Binder edits against the intracellular domain protein of a cyanobacterial MgtE

The target is a magnesium transporter MgtE intracellular domain-containing protein from Cyanophyceae, possibly a single domain of it: MSPYEENILTFVYILQTQPELLTAQDRTDVLELLATLPDDVEEISNAIALWYETRPQILDAILNMPIEDLDSLRAAGGRSTPITGAESKEMIENSVTQSRDSKKSDSSSSSTKKE

The starting design is a 68-residue minibinder: SEEEKEEIMRELDRYLAEYAEAVRRYGAGSEEAERIYEEIRELLRLLLVFFFDREAYKEFYDRLRALQ

Modelled complex:
């Protein structure tokens, strides 16, 4: 796995597991950033690293992510096949807009069947 | 490449020494110190962007922060 793929997958993992680290503006910024980039894994990886390096809370989460969590993410992908630039963008976009809901039940807005 | 990463790390060592001297001579807010700080940040970014070497990044970043 290239360092570019590793960085993208690490960022996706943080988006999915610690969405609270990004503000609403951060999410908008990421989506706007992706819209400016070619479908190229290296360019996408470089841009997101530059983006999060200036944000200490996100950078700290990236730097301290256990290697075993990253191994779990790779295994969940099912194959060590290279991701494309288009797939990279989709993974990040989906994680910014959707993965929060799948990772965490929205308990303040969820209807409970046992009421 | 591993050789390129080692070169970056050697440059970081050298620039961190220069930064410490600039802070001592001119102060942390001086133009000289800030110029060297920017060089260090650029090299740190390479470790993260091209190598995704989080441990090396942390080591040098912590050293940089200790000098401020």
């Amino acid at each position: 796995m290239s360092p570019y793929e590793e960085n993208i997958l690490t960022f996706v993992y943080i988006l999915q597991t610690q969405p609270e680290l990004l503000t609403a503006q951060d999410r908008t910024d990421v989506l706007e950033l992706l819209a400016t980039l070619p479908d190229d894994v290296e360019e996408i990886s470089n841009a997101i690293a530059l983006w999060y390096e200036t944000r200490p809370q996100i950078l700290d989460a990236i730097l301290n992510m256990p290697i075993e969590d990253l191994d779990s993410l790779r295994a969940a992908g099912g194959r060590s096949t290279p991701i494309t630039g288009a797939e990279s963008k989709e993974m990040i976009e989906n994680s910014v807009t959707q993965s929060r809901d799948s990772k965490k039940s929205d308990s303040s807005s969820s209807s409970t069947k046992k009421e | 490449s591993e050789e390129e990463k080692e070169e970056i790390m050697r440059e970081l060592d050298r620039y961190l020494a220069e930064y410490a001297e600039a802070v001592r001579r001119y102060g942390a807010g001086s133009e000289e110190a800030e110029r060297i700080y920017e060089e260090i940040r650029e090299l740190l970014r390479l470790l993260l962007v091209f190598f995704f070497d989080r441990e090396a990044y942390k080591e040098f970043y912590d050293r940089l922060r200790a000098l401020q």

The site is mostly helical. It combines an N-terminal patch of the target, including Y4, E6, N7 and T10, with a stretch from S45 to R74 that carries acidic E53 and hydrophobic L59, I62 and L63. The binder meets it with helix 2, helix 3 and the loop between them. All structures and binding effects described here are predicted by computation rather than measured in a laboratory.

1. The first variant combines R41→Q in binder helix 2 with Y57→F in helix 3. R41 forms a salt bridge with target E53, while Y57 hydrogen-bonds to E53 and lies against E53, L59 and L63. The pair ranks worse than the starting design. Q41 makes no steady contact, and F57 keeps only the two leucines. Losing both polar links to E53 is a plausible cause, though the edits cannot be separated.

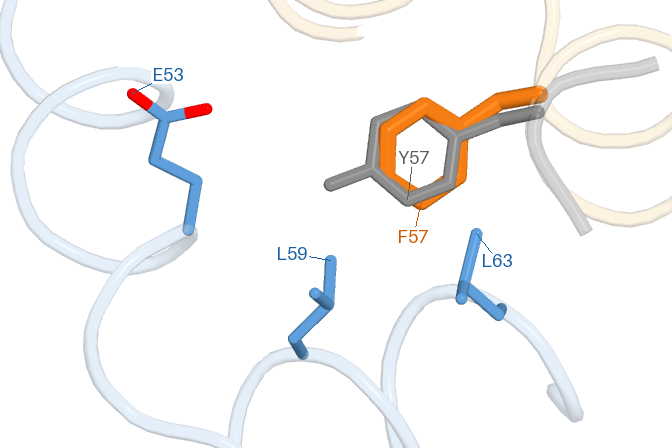
Y57→F beside target E53, L59 and L63, with the old side chain in gray, the new one in orange and target residues in blue. Each close-up shows one of several predicted models, with close polar atoms joined by dashes; some don't hold up in repeat predictions, and the text doesn't count them.

2. R41→Q now comes with L48→F, replacing the bridge to target E53 and a helix 2 leucine that rests on target Y52 and E53. The result is computed to be strongly unfavorable. No reliable binding pose emerges, so crowding by the larger ring is only a possibility.

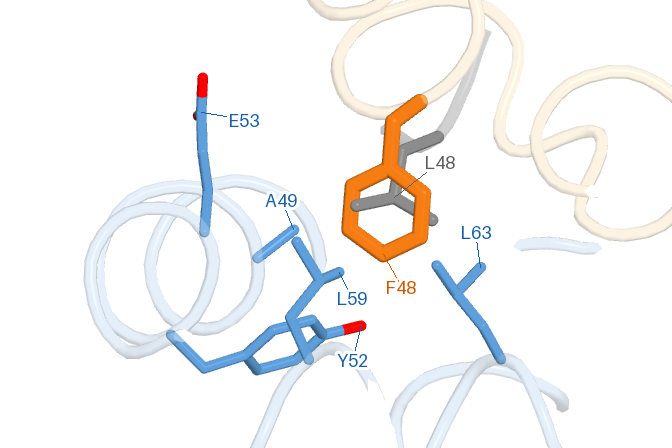
L48→F among target A49, Y52, E53, L59 and L63.

3. R41→F and L48→F put aromatic rings at the same two positions, which face target E53 and Y52. This variant ranks far worse, and its placement on the target is uncertain. L48→F is common to this variant and the previous one, but so is the loss of the arginine.

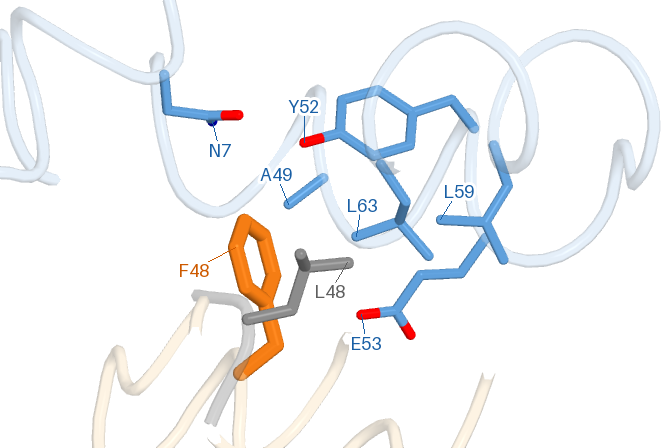
L48→F with target N7, Y52, E53 and their neighbors.

4. R54→E and Y57→W both alter helix 3. R54 hydrogen-bonds to the backbone of target I62 and M65 and touches I62 and L63; Y57 spans target E53, L59 and L63. The combination ranks far worse and yields no dependable pose. Glutamate cannot donate hydrogen bonds as arginine does, and tryptophan needs more room than tyrosine, so either could contribute.

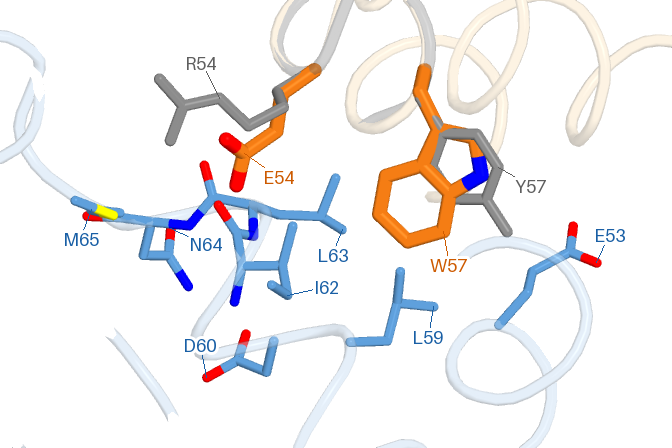
R54→E and Y57→W laid onto the earlier design's pose, near target E53, L59, I62, L63 and M65.

5. R41→Y is paired with F52→W. The arginine bridges to target E53, and F52 reaches from the binder's loop to target E6, N7, T10 and I62. Together the edits are computed to be highly unfavorable, and the binder cannot be placed with confidence. The indole may be too large for the loop's niche, although the lost salt bridge is another candidate.

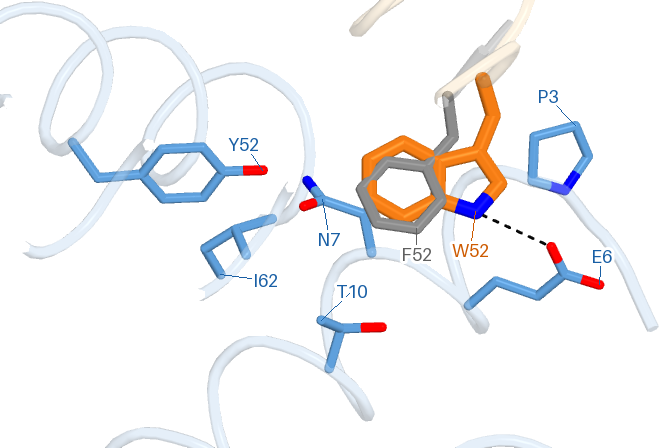
F52→W near target P3, E6, N7, T10 and I62.

6. R54→Q alone changes the side chain that holds the target backbone at I62 and M65. It ranks far worse, with no trustworthy pose. Glutamine can donate hydrogen bonds but is shorter and neutral, which suggests that arginine's reach or its charged guanidinium group matters here.

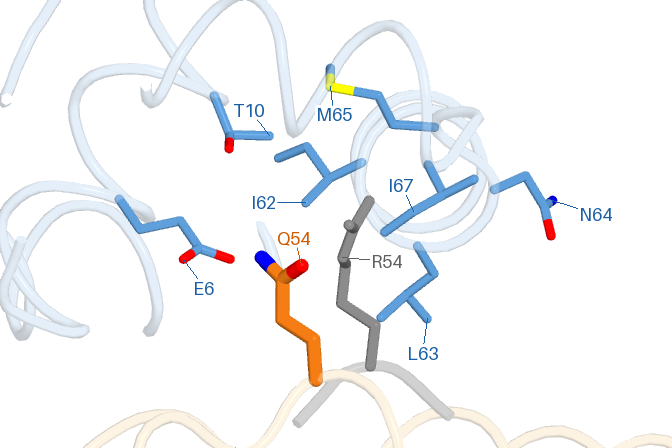
R54→Q beside target I62, L63, N64 and M65.

7. Y57→K exchanges the ring lying across target E53, L59 and L63 for a flexible, positively charged chain. The edit is computed to be very unfavorable, leaving the binding mode unresolved. Lysine could in principle pair with E53, but it probably covers the two leucines poorly.

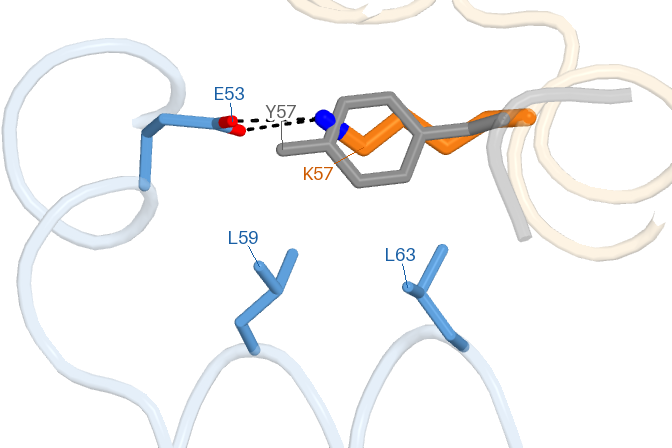
Y57→K with target E53, L59 and L63.

8. F50→V shrinks a residue late in helix 2 that leans on target Y4. The variant ranks far better than the start and becomes the best design so far. V50 only grazes target P3 and Y4. Elsewhere, binder R41 loses its salt bridge to target E53, and binder F52 and R54 stop packing against target I62. These losses do not explain the gain; perhaps removing the ring lets the binder settle differently.

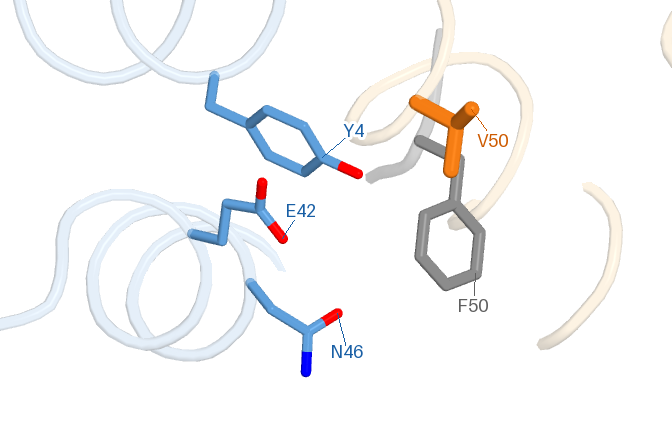
F50→V near target Y4, E42 and N46.

9. With V50 carried forward, L46→P changes a helix 2 residue that has no steady contact with the target. It ranks far worse. P46 makes no steady contact either, but binder V49 trades target Y4 for L50, F52 leaves target L70, and R41 loses a hydrogen bond to the target's E53 backbone. The effect appears indirect, perhaps a proline-induced shift in the helix that suits this set of side chains poorly.

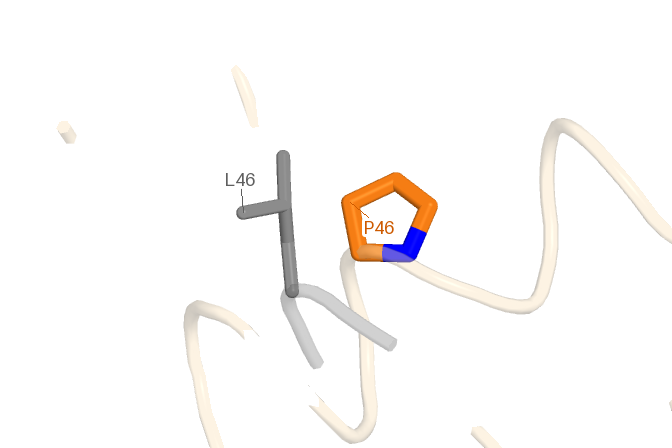
L46→P, with no target residue close enough to be drawn.

10. L48→Y and F51→L edit the later part of helix 2, where L48 sits against target Y52 and F51 just brushes target P3. The pair is computed to be strongly unfavorable, and no convincing pose is found. Every variant with a ring at 48 has fared badly, hinting at limited room, but each carries a second edit.

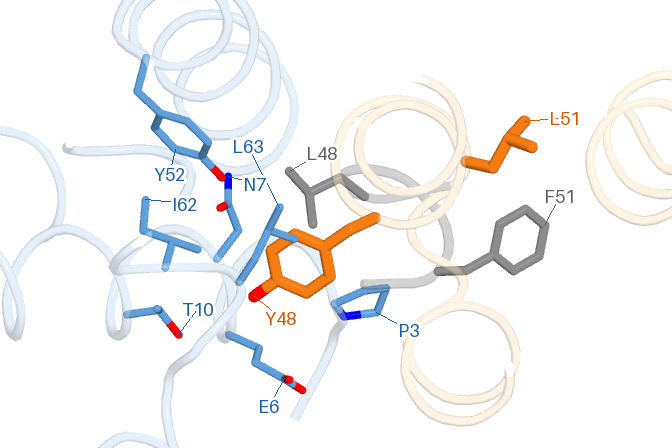
L48→Y and F51→L amid target P3, N7, Y52 and I62.

11. F52→L and Y61→M replace two aromatic side chains. In the best design so far, F52 contacts target P3, E6, N7, T10 and L70, and Y61 in helix 3 covers target L59. This variant ranks far worse. L52 retains only P3, and M61 scarcely reaches target E53. Binder R41 swaps its hydrogen bond to the E53 backbone for a salt bridge, while R54 loses its bond to target M65. Reduced packing at both edited positions is the likely cost.

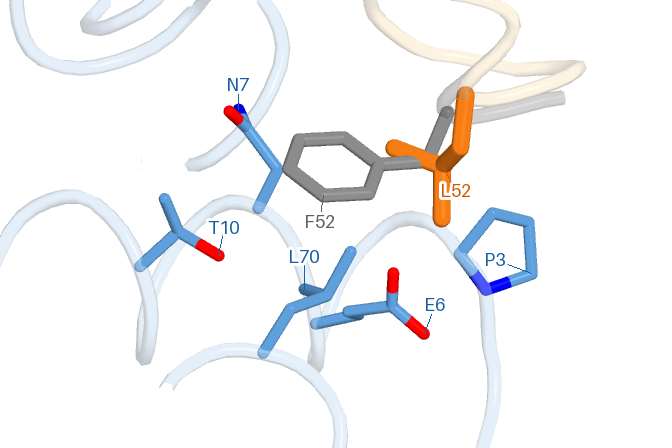
F52→L with target P3, E6, N7, T10 and L70.

12. R54→Y replaces the arginine that bonds to the backbone of target I62 and M65 and rests on L63. The change is computed to be highly unfavorable and gives no reliable pose. A hydroxyl on a rigid ring probably cannot reproduce the guanidinium's hydrogen bonds.

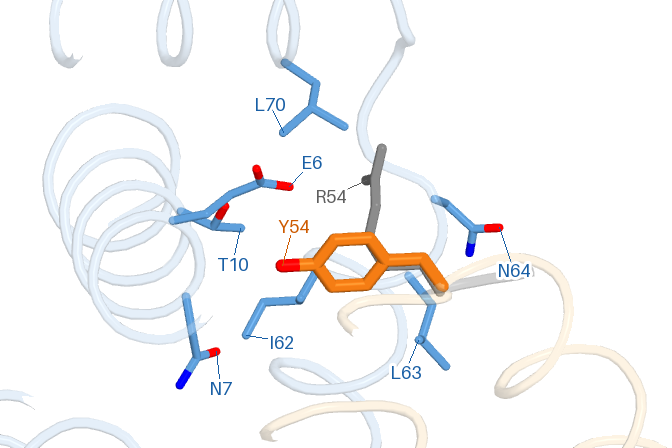
R54→Y near target I62, L63, N64 and L70.

13. R54→W offers an indole to the same stretch of target backbone, at I62 and M65. It also ranks far worse, with the binder's position in doubt. Taken with glutamine and tyrosine, this suggests that neither bulk nor simply having a hydrogen-bond donor can stand in for arginine.

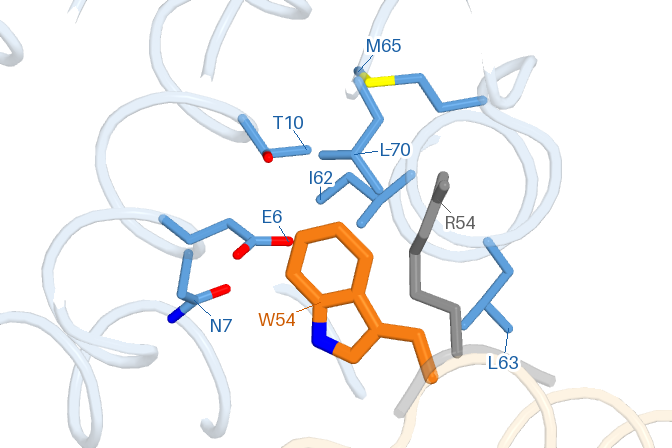
R54→W near target I62, L63, M65 and L70.

14. R41→F comes with A56→L. R41 at this stage hydrogen-bonds to the backbone of target E53, and A56 in helix 3 has no steady target contact. The variant ranks better, and both edits join V50 in the best design so far. F41 lies against E53, while L56 still has no steady partner. Binder V49 gains a backbone-to-backbone hydrogen bond with target Y4, R54 bonds to the backbone of target L63, and Y61 packs against L63. A closer overall fit may be responsible, but neither edit can be credited alone.

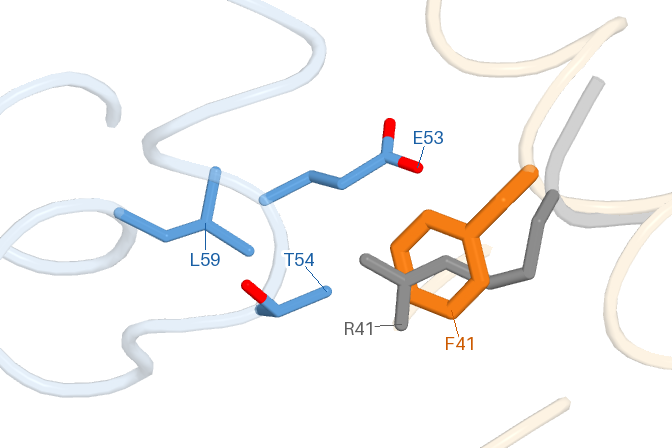
R41→F beside target E53, T54 and L59.

15. F41→M and R45→D alter successive turns of helix 2. F41 touches target E53, and R45 forms a salt bridge with E53 while lying across target A49 and L50. The computed effect is very unfavorable, with no well-defined pose. An aspartate near E53 would be expected to repel it, though the methionine's share is unknown.

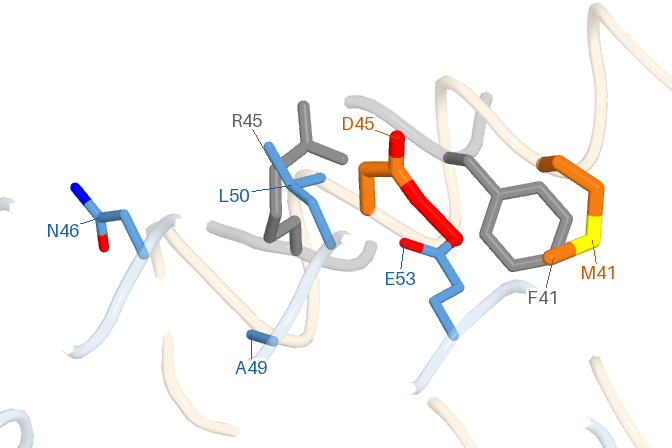
R45→D and F41→M facing target N46, A49, L50 and E53.

16. V50→M and F52→S change the valine that skims target P3 and Y4 and the ring that contacts target P3, E6, N7, T10 and L70. The variant ranks worse. M50 remains peripheral, and S52 touches only P3. Binder R54 gives up target L63 for L70, and binder R65 gains a salt bridge to target D60. Lost packing around the loop probably outweighs these additions, although the serine is not tested alone.

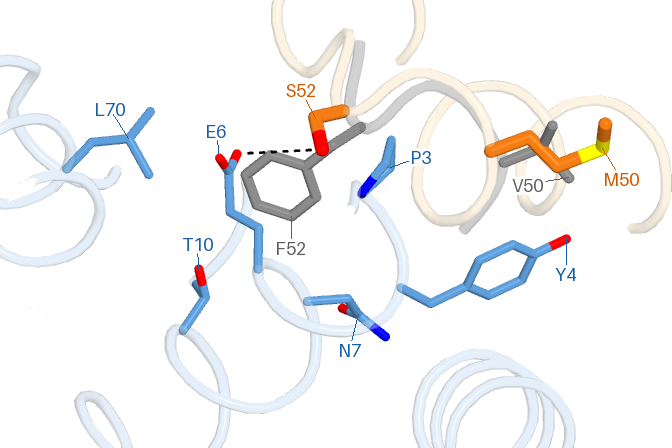
F52→S and V50→M with target P3, Y4, E6, N7, T10 and L70.

17. L46→P is combined with L48→M. L46 has no steady target contact, and L48 rests on target Y52. The pair is computed to be favorable, and both edits enter the best design so far. P46 stays without a steady partner, M48 reaches target N7 and I62, and binder R65 forms a salt bridge with target D60. Flexible methionine may fit where branched leucine cannot. Since L46→P alone ranks far worse in variant 9, its effect may depend on the surrounding sequence, or M48 may offset it.

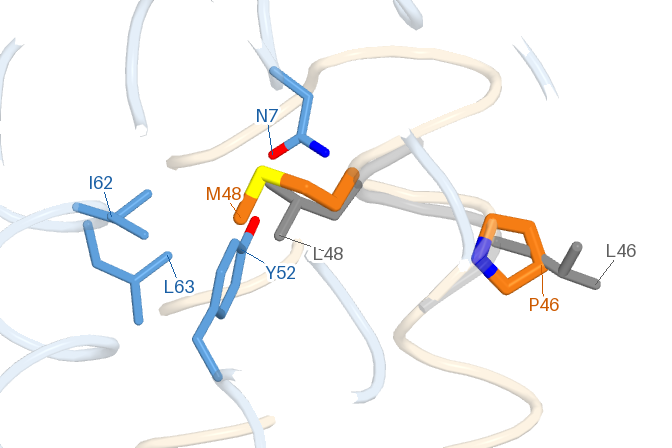
L48→M and L46→P, shown with target N7, Y52, I62 and L63.

18. F41→R and V50→N put polar side chains in place of the ring on target E53 and the valine at the edge of target P3 and Y4. This variant ranks far worse. R41 makes only glancing contact with target E53 and L59, as N50 does with Y4. Binder V49 loses its backbone bond to Y4, R45 leaves target A49, M48 shifts from target N7 to L63, and R54 picks up target I62. Helix 2 seems to sit less well, through either edit or both.

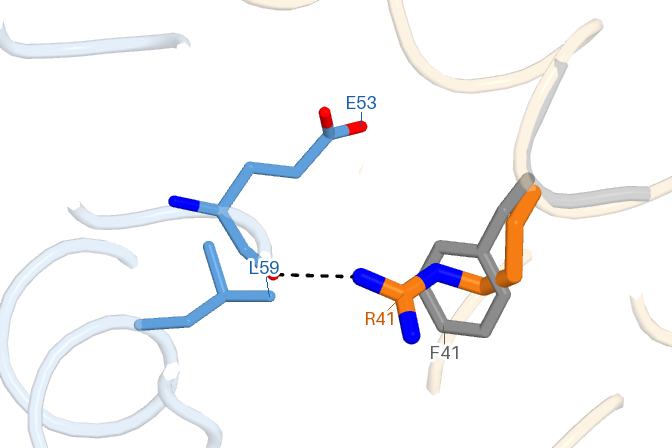
F41→R near target E53 and L59, with the old binder laid onto the new pose.

The best design overall is variant 17, which carries R41→F, L46→P, L48→M, F50→V and A56→L. It ranks far better than the start, and its interface is predicted with confidence. Its sequence is: SEEEKEEIMRELDRYLAEYAEAVRRYGAGSEEAERIYEEIFELLRPLMVVFFDRELYKEFYDRLRALQ

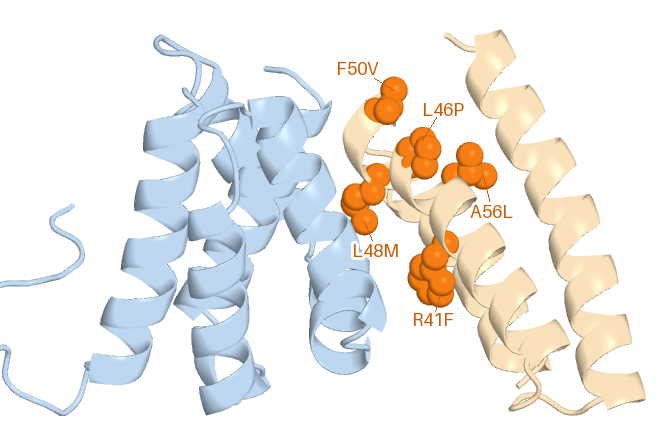
The whole final complex, with the target in pale blue, the binder in pale orange and side chains that differ from the start as orange spheres.

The predictions favor a binder with arginine at 54, hydrogen-bonded to the backbone of target I62 and M65, and phenylalanine at 52, spread across target P3, E6, N7, T10 and L70. They also favor aromatic cover for target L59 and L63, supplied by binder Y57 and Y61. Alongside these, binder K58 touches L63 and R65 pairs with target D60.

On helix 2, the favored arrangement has R45 bridging to target E53, V49 packed against target Y4, S45 and N46 with a backbone bond to Y4, and a small valine at 50, the only gain traced to a single edit. Phenylalanine at 41, against target E53, and methionine at 48, against target N7 and I62, have support only from paired edits.

The predictions argue most directly against replacing binder R54, placing lysine at 57 or keeping phenylalanine at 50. Paired edits also discourage rings at 48, an acid at 45, and either a larger or a smaller residue at 52. Proline at 46 calls for caution, since it ranks well only in a design that also has F41, M48 and L56.